# Three Helices Against a MEDS Domain: A Case Study in Interface Chemistry

The target is the MEDS domain-containing protein from Cystobacterineae.

Target sequence: MGDVTIAGRKLEHFHIAAFFRSREEEYEVLRSHIREGIDAGEKAVHICDPRLKHDHLQHLEQMGVPIDDCMRTGQLEVMGWNDAYLKEGRFDGDSMMALLEEAVMTSRAEGFSRVRMMGHMEWALENRPGIDRFIEYEFRVNQLLNRLRQPAICVYDLNRFNGSDVMDVLRSHPYALVDGVVRENPYYVPYEQLLGTATRDKHS

Starting binder, a 74-residue minibinder: MDDEVFKELVYIVIQSFPDISKKEREEVYDQFLEYGKVAKRINDGEADDKEYKRYKKLTKRLKKMVDRLDKKKK

Co-folded model of the target and the binder:
């Protein structure tokens, strides 16, 4: 199994924060990545606004994804975020971690060698119970995706998220996709390195 | 890492403040660059305890500035 291509960059697995100014930009930039996975027989799991699920499917169809066939065979699964991030009206990081791991395990049991995961992140703006643990969750997802060796893209609409939100997202993702280019994110610090306490402990 | 990568990522934060002054944009750029260079040294495993303390201080300063600018656009 080779590298995954994302906006011209080749990576084996990743956790990318992707920032777009419009849905048109998003689907134009992500077209080759999504098509690569479908054409290679890999599974795609997308989590989006349930009110925009039809619109999302139309964009996938316009880029050449054979929607009916892919959904019938299980190669494409599109979920509303009310069945994932906001299950039962709240955000629970442990529940979401279990969902991601189950998606990978189920995909393998279905015979797919890789699951390309993508999530629209505007659910975070609904300020539901549990949202204060969102950034911690994103750090945990980094470790999960490294262990499972799977790629994920978390998509952010720059027209909706404020400066504080963007700052927090940049601090929690190893890679960022900006203006159609994937970059190693210099603002990211692994959570475990922030917990380095050796100097503090040696004085006690 | 090239300073250009830091600058390009800071620009998306600057875009969230459509009415900030030139002076304010320079402040955002300068604070994020200073913060980002320390963050990268921590990420690379090159930071000592002094730099961890500086990182925490820069983080608090950066959050205060960003919160202030977020409130202005309301």
């Amino acid at each position: 199994m080779g590298d995954v291509t994302i906006a011209g960059r080749k990576l084996e697995h990743f956790h990318i924060a992707a920032f777009f100014r419009s849905r048109e930009e998003e689907y134009e930039v992500l077209r080759s990545h999504i098509r690569e996975g479908i054409d290679a027989g890999e599974k795609a799991v997308h989590i989006c606004d349930p009110r925009l699920k039809h619109d999302h499917l139309q964009h996938l169809e316009q880029m050449g994804v054979p929607i009916d066939d892919c959904m019938r065979t299980g190669q494409l699964e599109v979920m509303g975020w009310n069945d994932a991030y906001l299950k039962e009206g709240r955000f629970d990081g442990d529940s979401m971690m279990a969902l991601l791991e189950e998606a990978v395990m189920t995909s393998r049991a279905e015979g797919f060698s890789r699951v390309r995961m993508m999530g629209h992140m505007e659910w975070a703006l609904e300020n539901r119970p549990g949202i204060d643990r969102f950034i911690e969750y994103e750090f945990r997802v980094n470790q999960l995706l490294n262990r499972l060796r799977q790629p994920a893209i978390c998509v952010y609409d720059l027209n909706r998220f404020n400066g504080s939100d963007v700052m927090d997202v940049l601090r929690s993702h190893p890679y960022a996709l900006v203006d159609g280019v994937v970059r190693e994110n210099p603002y990211y610090v692994p959570y475990e390195q922030l917990l380095g306490t050796a100097t503090r402990d040696k004085h006690s | 890492m090239d300073d250009e990568v830091f600058k390009e990522l800071v620009y998306i934060v600057i875009q969230s403040f459509p009415d900030i002054s030139k002076k304010e944009r320079e402040e955002v750029y300068d604070q994020f660059l200073e913060y980002g260079k320390v963050a990268k040294r921590i990420n690379d495993g090159e930071a000592d305890d002094k730099e961890y303390k500086r990182y925490k201080k820069l983080t608090k300063r950066l959050k205060k500035m960003v919160d202030r600018l977020d409130k202005k656009k309301k």

All structures and outcomes here are computed; every change in binding is a prediction, not a measurement.

## The second and third helices

The first candidate carries p.Asp49Ser + p.Leu62Tyr, both on the binder's third helix. Binding by this variant is predicted to trail that of the parent sequence by a wide margin. Asp49 has no lasting contact with the target, and Ser49 only grazes the target's Asp201. Residue 62 lies against the target's Met167 both before and after. The clearer losses are elsewhere: binder Ile12 leaves the target's Val166 and Leu170, and Met1 leaves Pro186. Lost nonpolar contact may explain the drop, although Lys63 gains a salt bridge with the target's Asp168. The parent sequence stands.

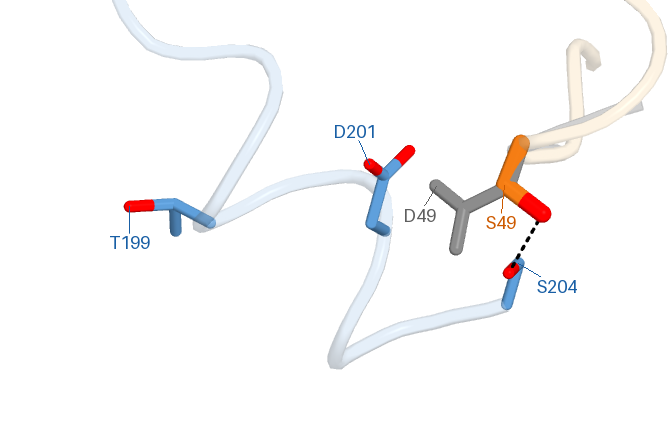
Close-up of p.Asp49Ser with the target's Thr199, Asp201 and Ser204; the old side chain is gray, the new one orange and the target's residues blue. Throughout, dashed lines are the polar contacts of just the one model drawn; the text goes by what most predictions agree on, which may be fewer bonds.

The next candidate, p.Ala39Leu + p.Asp49Thr, is annotated as probably a much worse binder than the parent sequence. Ala39, on the second helix, lightly brushes the target's Pro186–Val189 loop; Leu39 lies firmly on Tyr187 and Val189. Thr49, like Asp49, makes no lasting contact. Against that local gain, binder Phe6 loses its backbone hydrogen bond to the target's Tyr187, Ile12 leaves Leu170 and Tyr35 no longer rests on Arg171. Perhaps the bulk of leucine disturbs its neighbors. The parent sequence is unchanged.

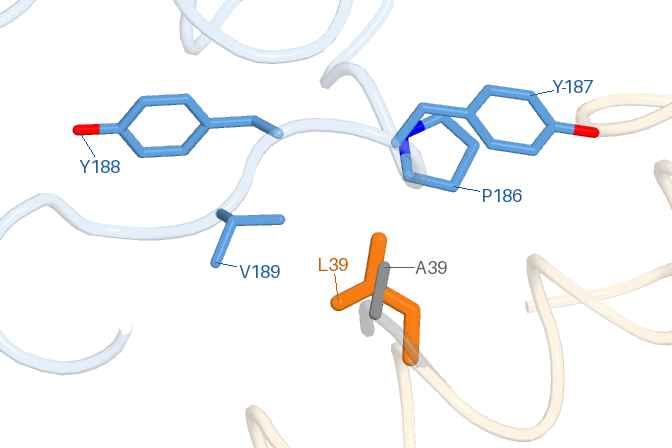
Close-up of p.Ala39Leu with the target's Pro186, Tyr187, Tyr188 and Val189.

With p.Ala39Ser + p.Asn43Gln in place, both on the second helix, the binder is predicted to outperform the parent sequence. The side chain of Ser39 hydrogen bonds to the backbone of the target's Pro186, where Ala39 could offer no such bond. Asn43 rests on the target's Pro190; the longer Gln43 instead reaches the backbone of Asn185 and Tyr188 with its side chain. Binder Phe32 also gains a backbone hydrogen bond to Tyr187. Polar side chains probably suit this loop because its backbone can hydrogen bond, but the pair cannot be split. Both mutations enter the parent sequence.

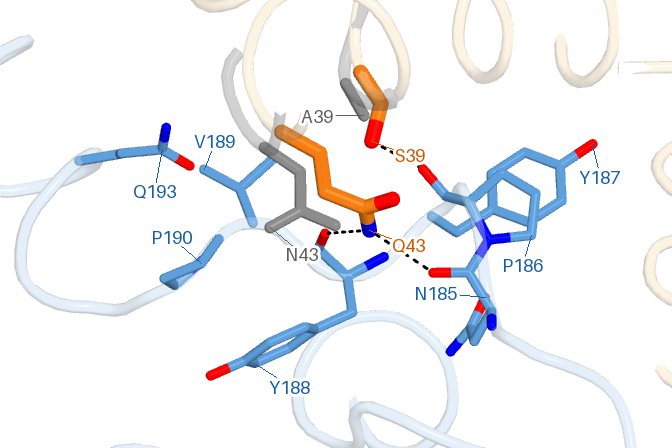
Close-up of p.Ala39Ser and p.Asn43Gln with the target's Asn185, Pro186, Tyr187, Tyr188, Val189, Pro190 and Gln193.

The binder bearing p.Lys53Met + p.Lys56Phe, on the third helix, is expected to stick to the target about as well as the parent sequence. Lys53 only skims the target's Asp201 and Ser204, and Met53 finds no lasting contact. Lys56 gives up a salt bridge with Asp201, while Phe56 settles against Thr197. The exchange of a charge pair for a nonpolar contact may roughly balance. Neither mutation is carried forward.

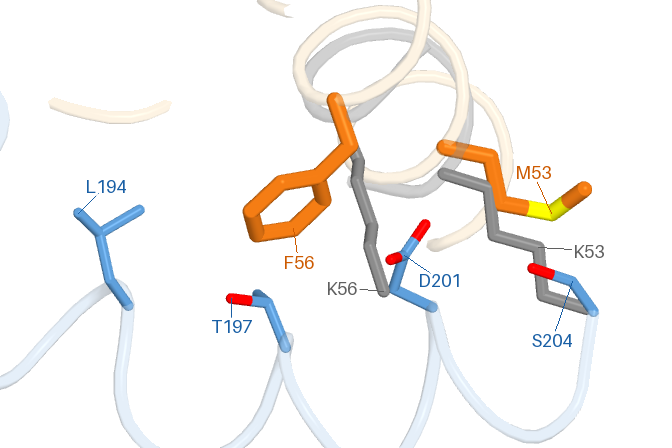
Close-up of p.Lys53Met and p.Lys56Phe with the target's Leu194, Thr197, Asp201 and Ser204.

With the parent sequence as the baseline, p.Ser39Lys + p.Lys53Ile is predicted to lower affinity for the target severely. Lys39 keeps the side-chain hydrogen bond to the backbone of the target's Pro186, adds one to Tyr188 and touches more of the loop than Ser39 does. Ile53 loses only a slight contact. Yet binder Tyr35 leaves Arg171, Lys40 leaves Pro186 and Ile42 leaves Val189. A long, charged side chain may crowd this site, though the contacts alone do not account for so large a fall. Ser39 and Lys53 remain.

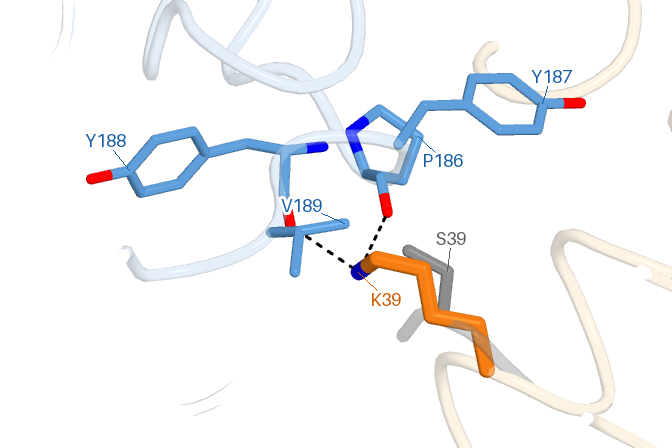
Close-up of p.Ser39Lys with the target's Pro186, Tyr187, Tyr188 and Val189.

## The first helix and its neighbors

The next pair is p.Ser16Arg + p.Lys40Met, at the end of the first helix and on the second. Binding by this variant is predicted to fall far short of the parent sequence. Arg16 stays against the target's Asn162 and gains a side-chain hydrogen bond to the backbone of Phe161; Met40 stays on Pro186, as Lys40 does. Around them, binder Phe17 leaves Gly163, Ser39 loses its bond to Pro186 and Asp70 loses one to Ser164. Arginine's size may be poorly accommodated where serine fits. The parent sequence stands.

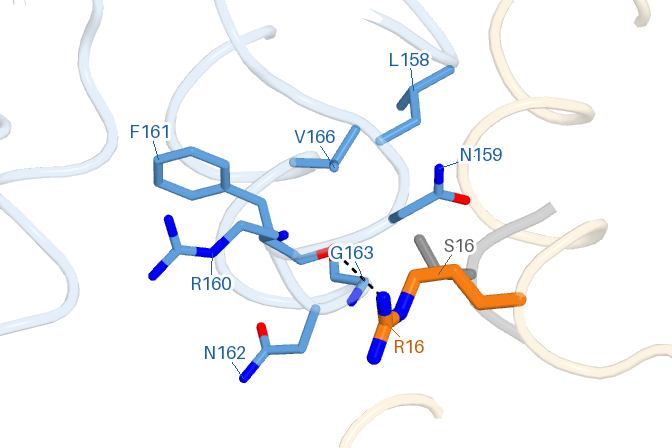
Close-up of p.Ser16Arg with the target's Leu158, Asn159, Arg160, Phe161, Asn162, Gly163 and Val166.

The candidate p.Ile12Glu + p.Val66Pro is annotated as probably a worse binder than the parent sequence. Ile12, on the first helix, touches a nonpolar patch of the target: Phe19, Leu158, Val166, Leu170 and Val178. Glu12 forms a salt bridge with Arg183 but sits near the like charge of Asp179. On the third helix, Pro66 swaps contact with Gly163 and Ser164 for Asn162. The whole binder also shifts on the target, so neither mutation can be judged alone; a charge replacing a nonpolar side chain is one plausible cause. Neither is kept.

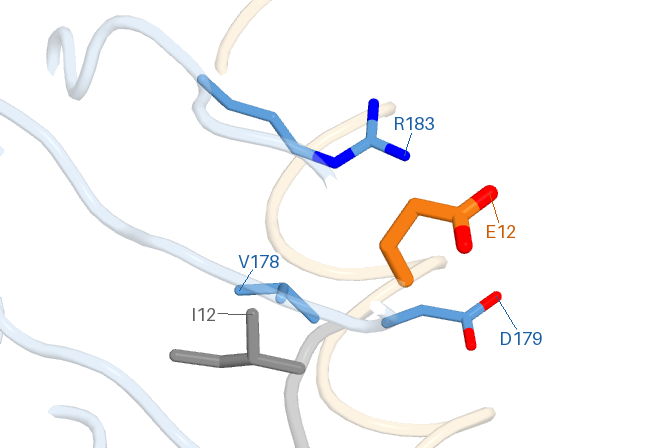
Close-up of p.Ile12Glu with the target's Val178, Asp179 and Arg183, the old binder laid onto the new pose.

With p.Phe6Trp + p.Gln15Gly in place, both on the first helix, the binder is predicted to underperform the parent sequence badly. Phe6 rests on the target's Pro186 and Tyr187 and hydrogen bonds to Tyr187 through its backbone. Trp6 keeps only the Pro186 contact. Gln15 hydrogen bonds to the target's Arg21, which Gly15, lacking a side chain, cannot replace. Binder Ser39 also loses its bond to Pro186. Fewer polar and aromatic contacts may explain the result, without showing which mutation matters more. The parent sequence is retained.

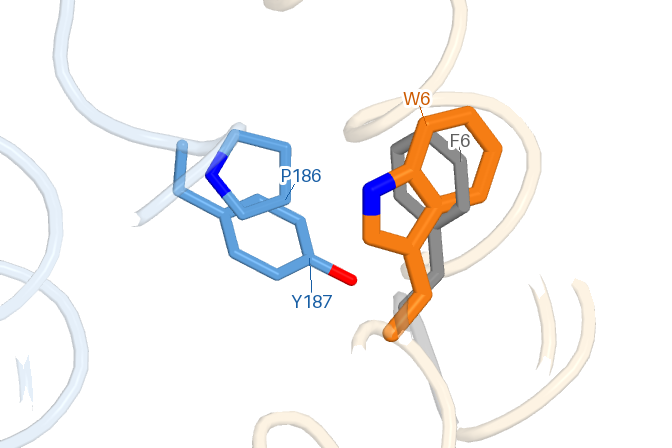
Close-up of p.Phe6Trp with the target's Pro186 and Tyr187.

The binder bearing p.Leu9Phe + p.Ser39Thr is expected to stick to the target better than the parent sequence. Leu9, on the first helix, touches the target's Asn185, Pro186 and Tyr187. Phe9 keeps all three and adds Leu170, Ala176, Val178 and Arg183. Thr39 keeps the side-chain hydrogen bond to the backbone of Pro186 while also resting on Tyr187 and Val189. A larger aromatic side chain likely covers more of this mostly nonpolar surface, though Thr39 may contribute too. Both mutations join Gln43 in the parent sequence.

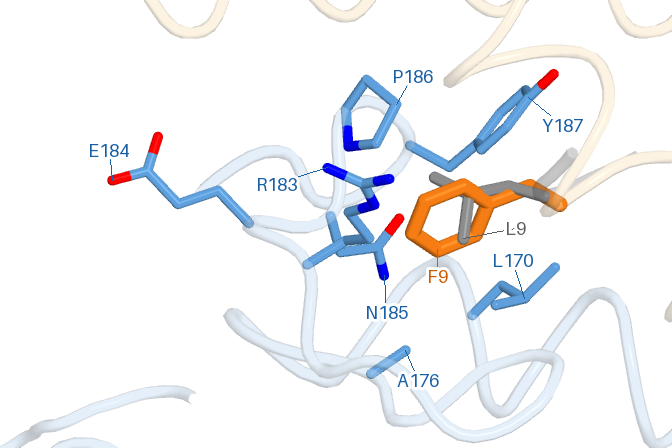
Close-up of p.Leu9Phe with the target's Leu170, Ala176, Arg183, Glu184, Asn185, Pro186 and Tyr187.

With the parent sequence as the baseline, p.Phe6Glu + p.Glu8Asp is predicted to lower affinity for the target sharply. Phe6 lies on the target's Pro186 and Tyr187, which Glu6 merely grazes. Asp8 keeps the salt bridge that Glu8 makes with Arg183. Binder Met1 also leaves Pro186, and Phe32 loses its backbone hydrogen bond to Tyr187. A charged side chain is probably a poor substitute for an aromatic ring here. The parent sequence does not change.

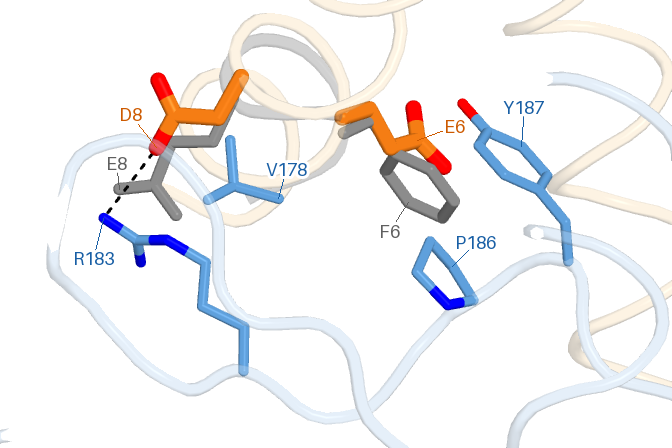
Close-up of p.Phe6Glu and p.Glu8Asp with the target's Val178, Arg183, Pro186 and Tyr187.

## Across all three helices

Next comes p.Ser16Ala + p.Phe32Ala, on the first and second helices. Binding by this variant is predicted to trail that of the parent sequence. Ser16 rests on the target's Asn162 and hydrogen bonds through its side chain to the backbone of Gly163; Ala16 loses the bond and keeps only glancing contact. Ala32 retains the backbone hydrogen bond to Tyr187 but not the ring's contact with it. Both side chains shrink, so lost contact is a likely cause, shared in unknown proportion. Ser16 and Phe32 remain.

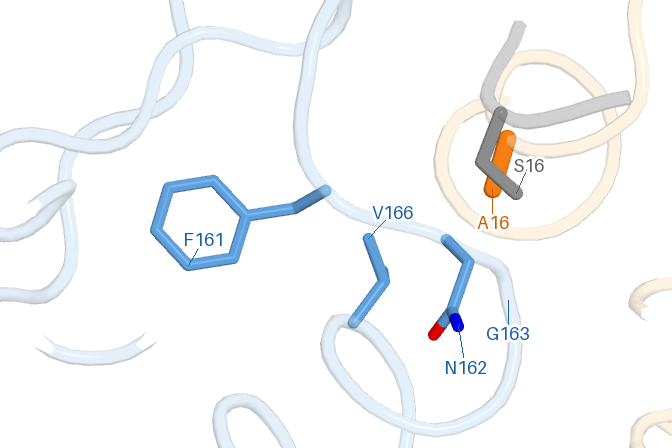
Close-up of p.Ser16Ala with the target's Phe161, Asn162, Gly163 and Val166.

The candidate p.Met1Tyr + p.Thr39Val is annotated as probably a much worse binder than the parent sequence. Tyr1, at the binder's start, stays on the target's Pro186, just as Met1 does. Val39 still touches Tyr187 and Val189 but loses Thr39's side-chain hydrogen bond to the backbone of Pro186. Valine is close to threonine in size but lacks its hydroxyl, so the missing bond may matter, although Tyr1 is not excluded as a cause. The parent sequence stands.

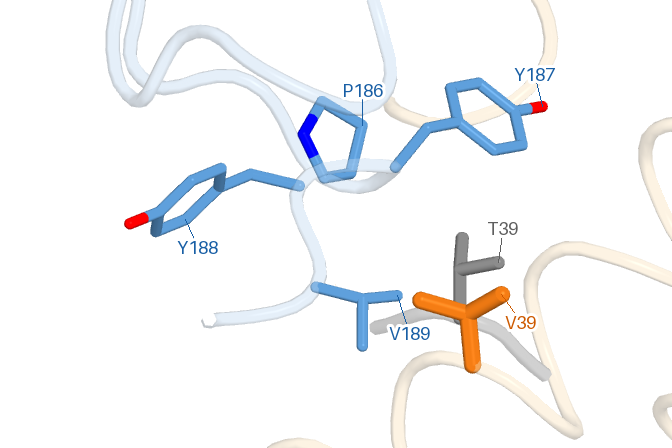
Close-up of p.Thr39Val with the target's Pro186, Tyr187, Tyr188 and Val189.

With p.Val5Tyr + p.Gln15Glu in place, both on the first helix, the binder is predicted to perform about as well as the parent sequence. Val5 touches the target's Arg183; Tyr5 moves to Pro186 and hydrogen bonds through its side chain to the backbone of Glu184. Gln15 lies on Arg21 and Leu158, whereas Glu15 forms a salt bridge with Arg21. Opposite charges suit each other, but any gain appears to be offset. Neither mutation is adopted.

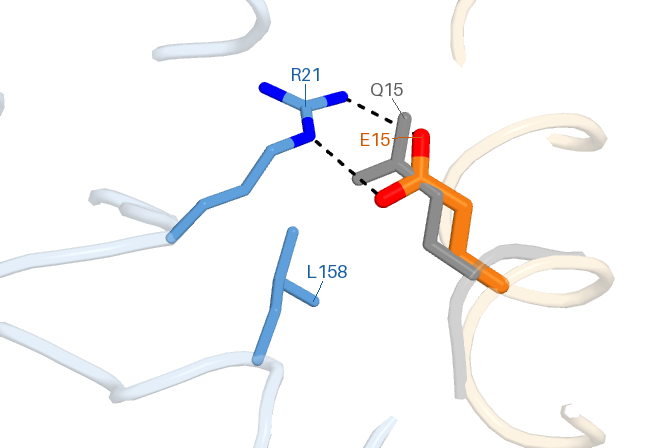
Close-up of p.Gln15Glu with the target's Arg21 and Leu158.

The binder bearing p.Gln43His + p.Tyr52Arg is expected to stick to the target far worse than the parent sequence. Gln43 hydrogen bonds through its side chain to the backbone of the target's Asn185 and Tyr188, and through its own backbone to Gln193. His43 loses all three and rests on Pro190. On the third helix, Tyr52 lies on Thr197 and Arg200, while Arg52 holds no lasting contact, perhaps because it shares Arg200's positive charge. Gln43 and Tyr52 remain.

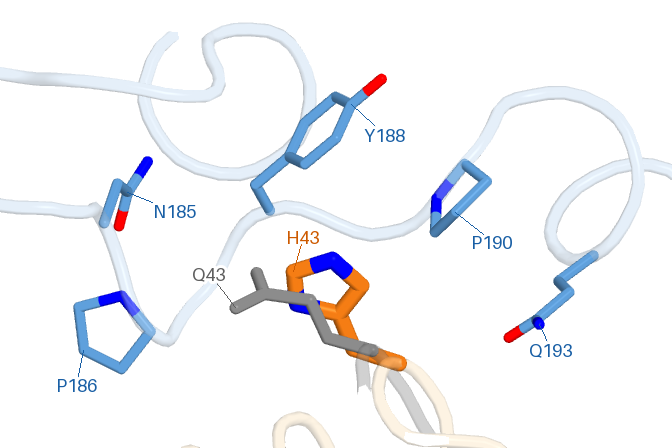
Close-up of p.Gln43His with the target's Asn185, Pro186, Tyr188, Pro190 and Gln193.

With the parent sequence as the baseline, p.Phe32Ser + p.Tyr52Met is predicted to lower affinity for the target greatly. Ser32 keeps the backbone hydrogen bond to the target's Tyr187 but loses the ring's contact. Met52 leaves Thr197 and Arg200 for Gln193. Binder Phe9 also leaves Val178, and Lys63 leaves Met167. Losing two aromatic side chains at once is a plausible cause, with no way to divide the blame. The parent sequence is unchanged.

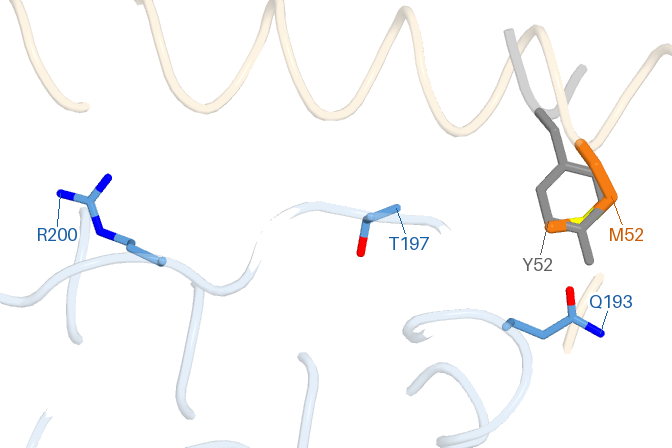
Close-up of p.Tyr52Met with the target's Gln193, Thr197 and Arg200.

The best design overall is therefore the one carrying Phe9, Thr39 and Gln43, predicted to bind better than the starting binder.

Final binder sequence: MDDEVFKEFVYIVIQSFPDISKKEREEVYDQFLEYGKVTKRIQDGEADDKEYKRYKKLTKRLKKMVDRLDKKKK

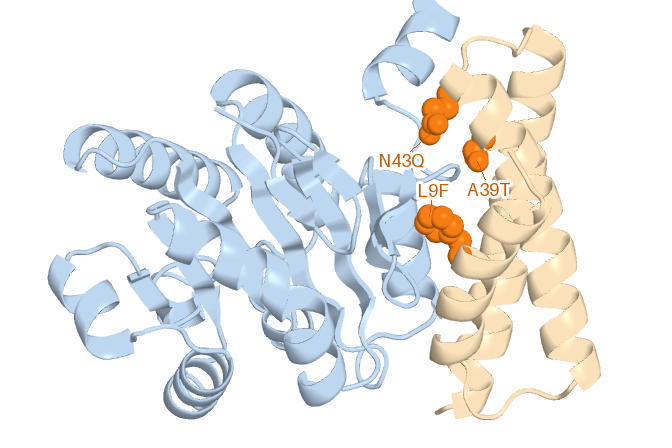
The whole final complex, with the target pale blue, the binder pale orange and the side chains that differ from the start shown as orange spheres.

## What this target wants from a binder

The predictions favor a binder that covers the target's Asn185–Val189 loop with aromatic side chains and hydrogen bonds to its backbone. On the first helix, position 9 favors phenylalanine, which also reaches the neighboring nonpolar surface. Phenylalanine at 6 and 32 looks valuable: every replacement tried comes with a predicted loss, though always beside a second mutation.

Position 39 favors a small side chain with a hydroxyl. Serine and threonine appear in the improved designs; leucine, lysine and valine appear in much weaker ones. Since lysine keeps the hydrogen bond to Pro186, that bond alone does not seem to be enough. Position 43 favors glutamine, whose side chain reaches the loop's backbone.

Elsewhere, the evidence favors keeping isoleucine at 12 on the nonpolar patch, serine at 16 beside Asn162 and Gly163, and tyrosine at 52 by Thr197 and Arg200. An acid at 8 can pair with Arg183, and position 15 seems to accept glutamine or glutamate near Arg21. Positions 53 and 56 tolerate one nonpolar pair, so they look less critical.

What to avoid is charge in place of nonpolar or aromatic contacts, bulk at 16 or 39, and the loss of side chains that hydrogen bond to the target's backbone. Because the mutations were tested in pairs, each of these lessons remains a predicted tendency rather than an isolated effect.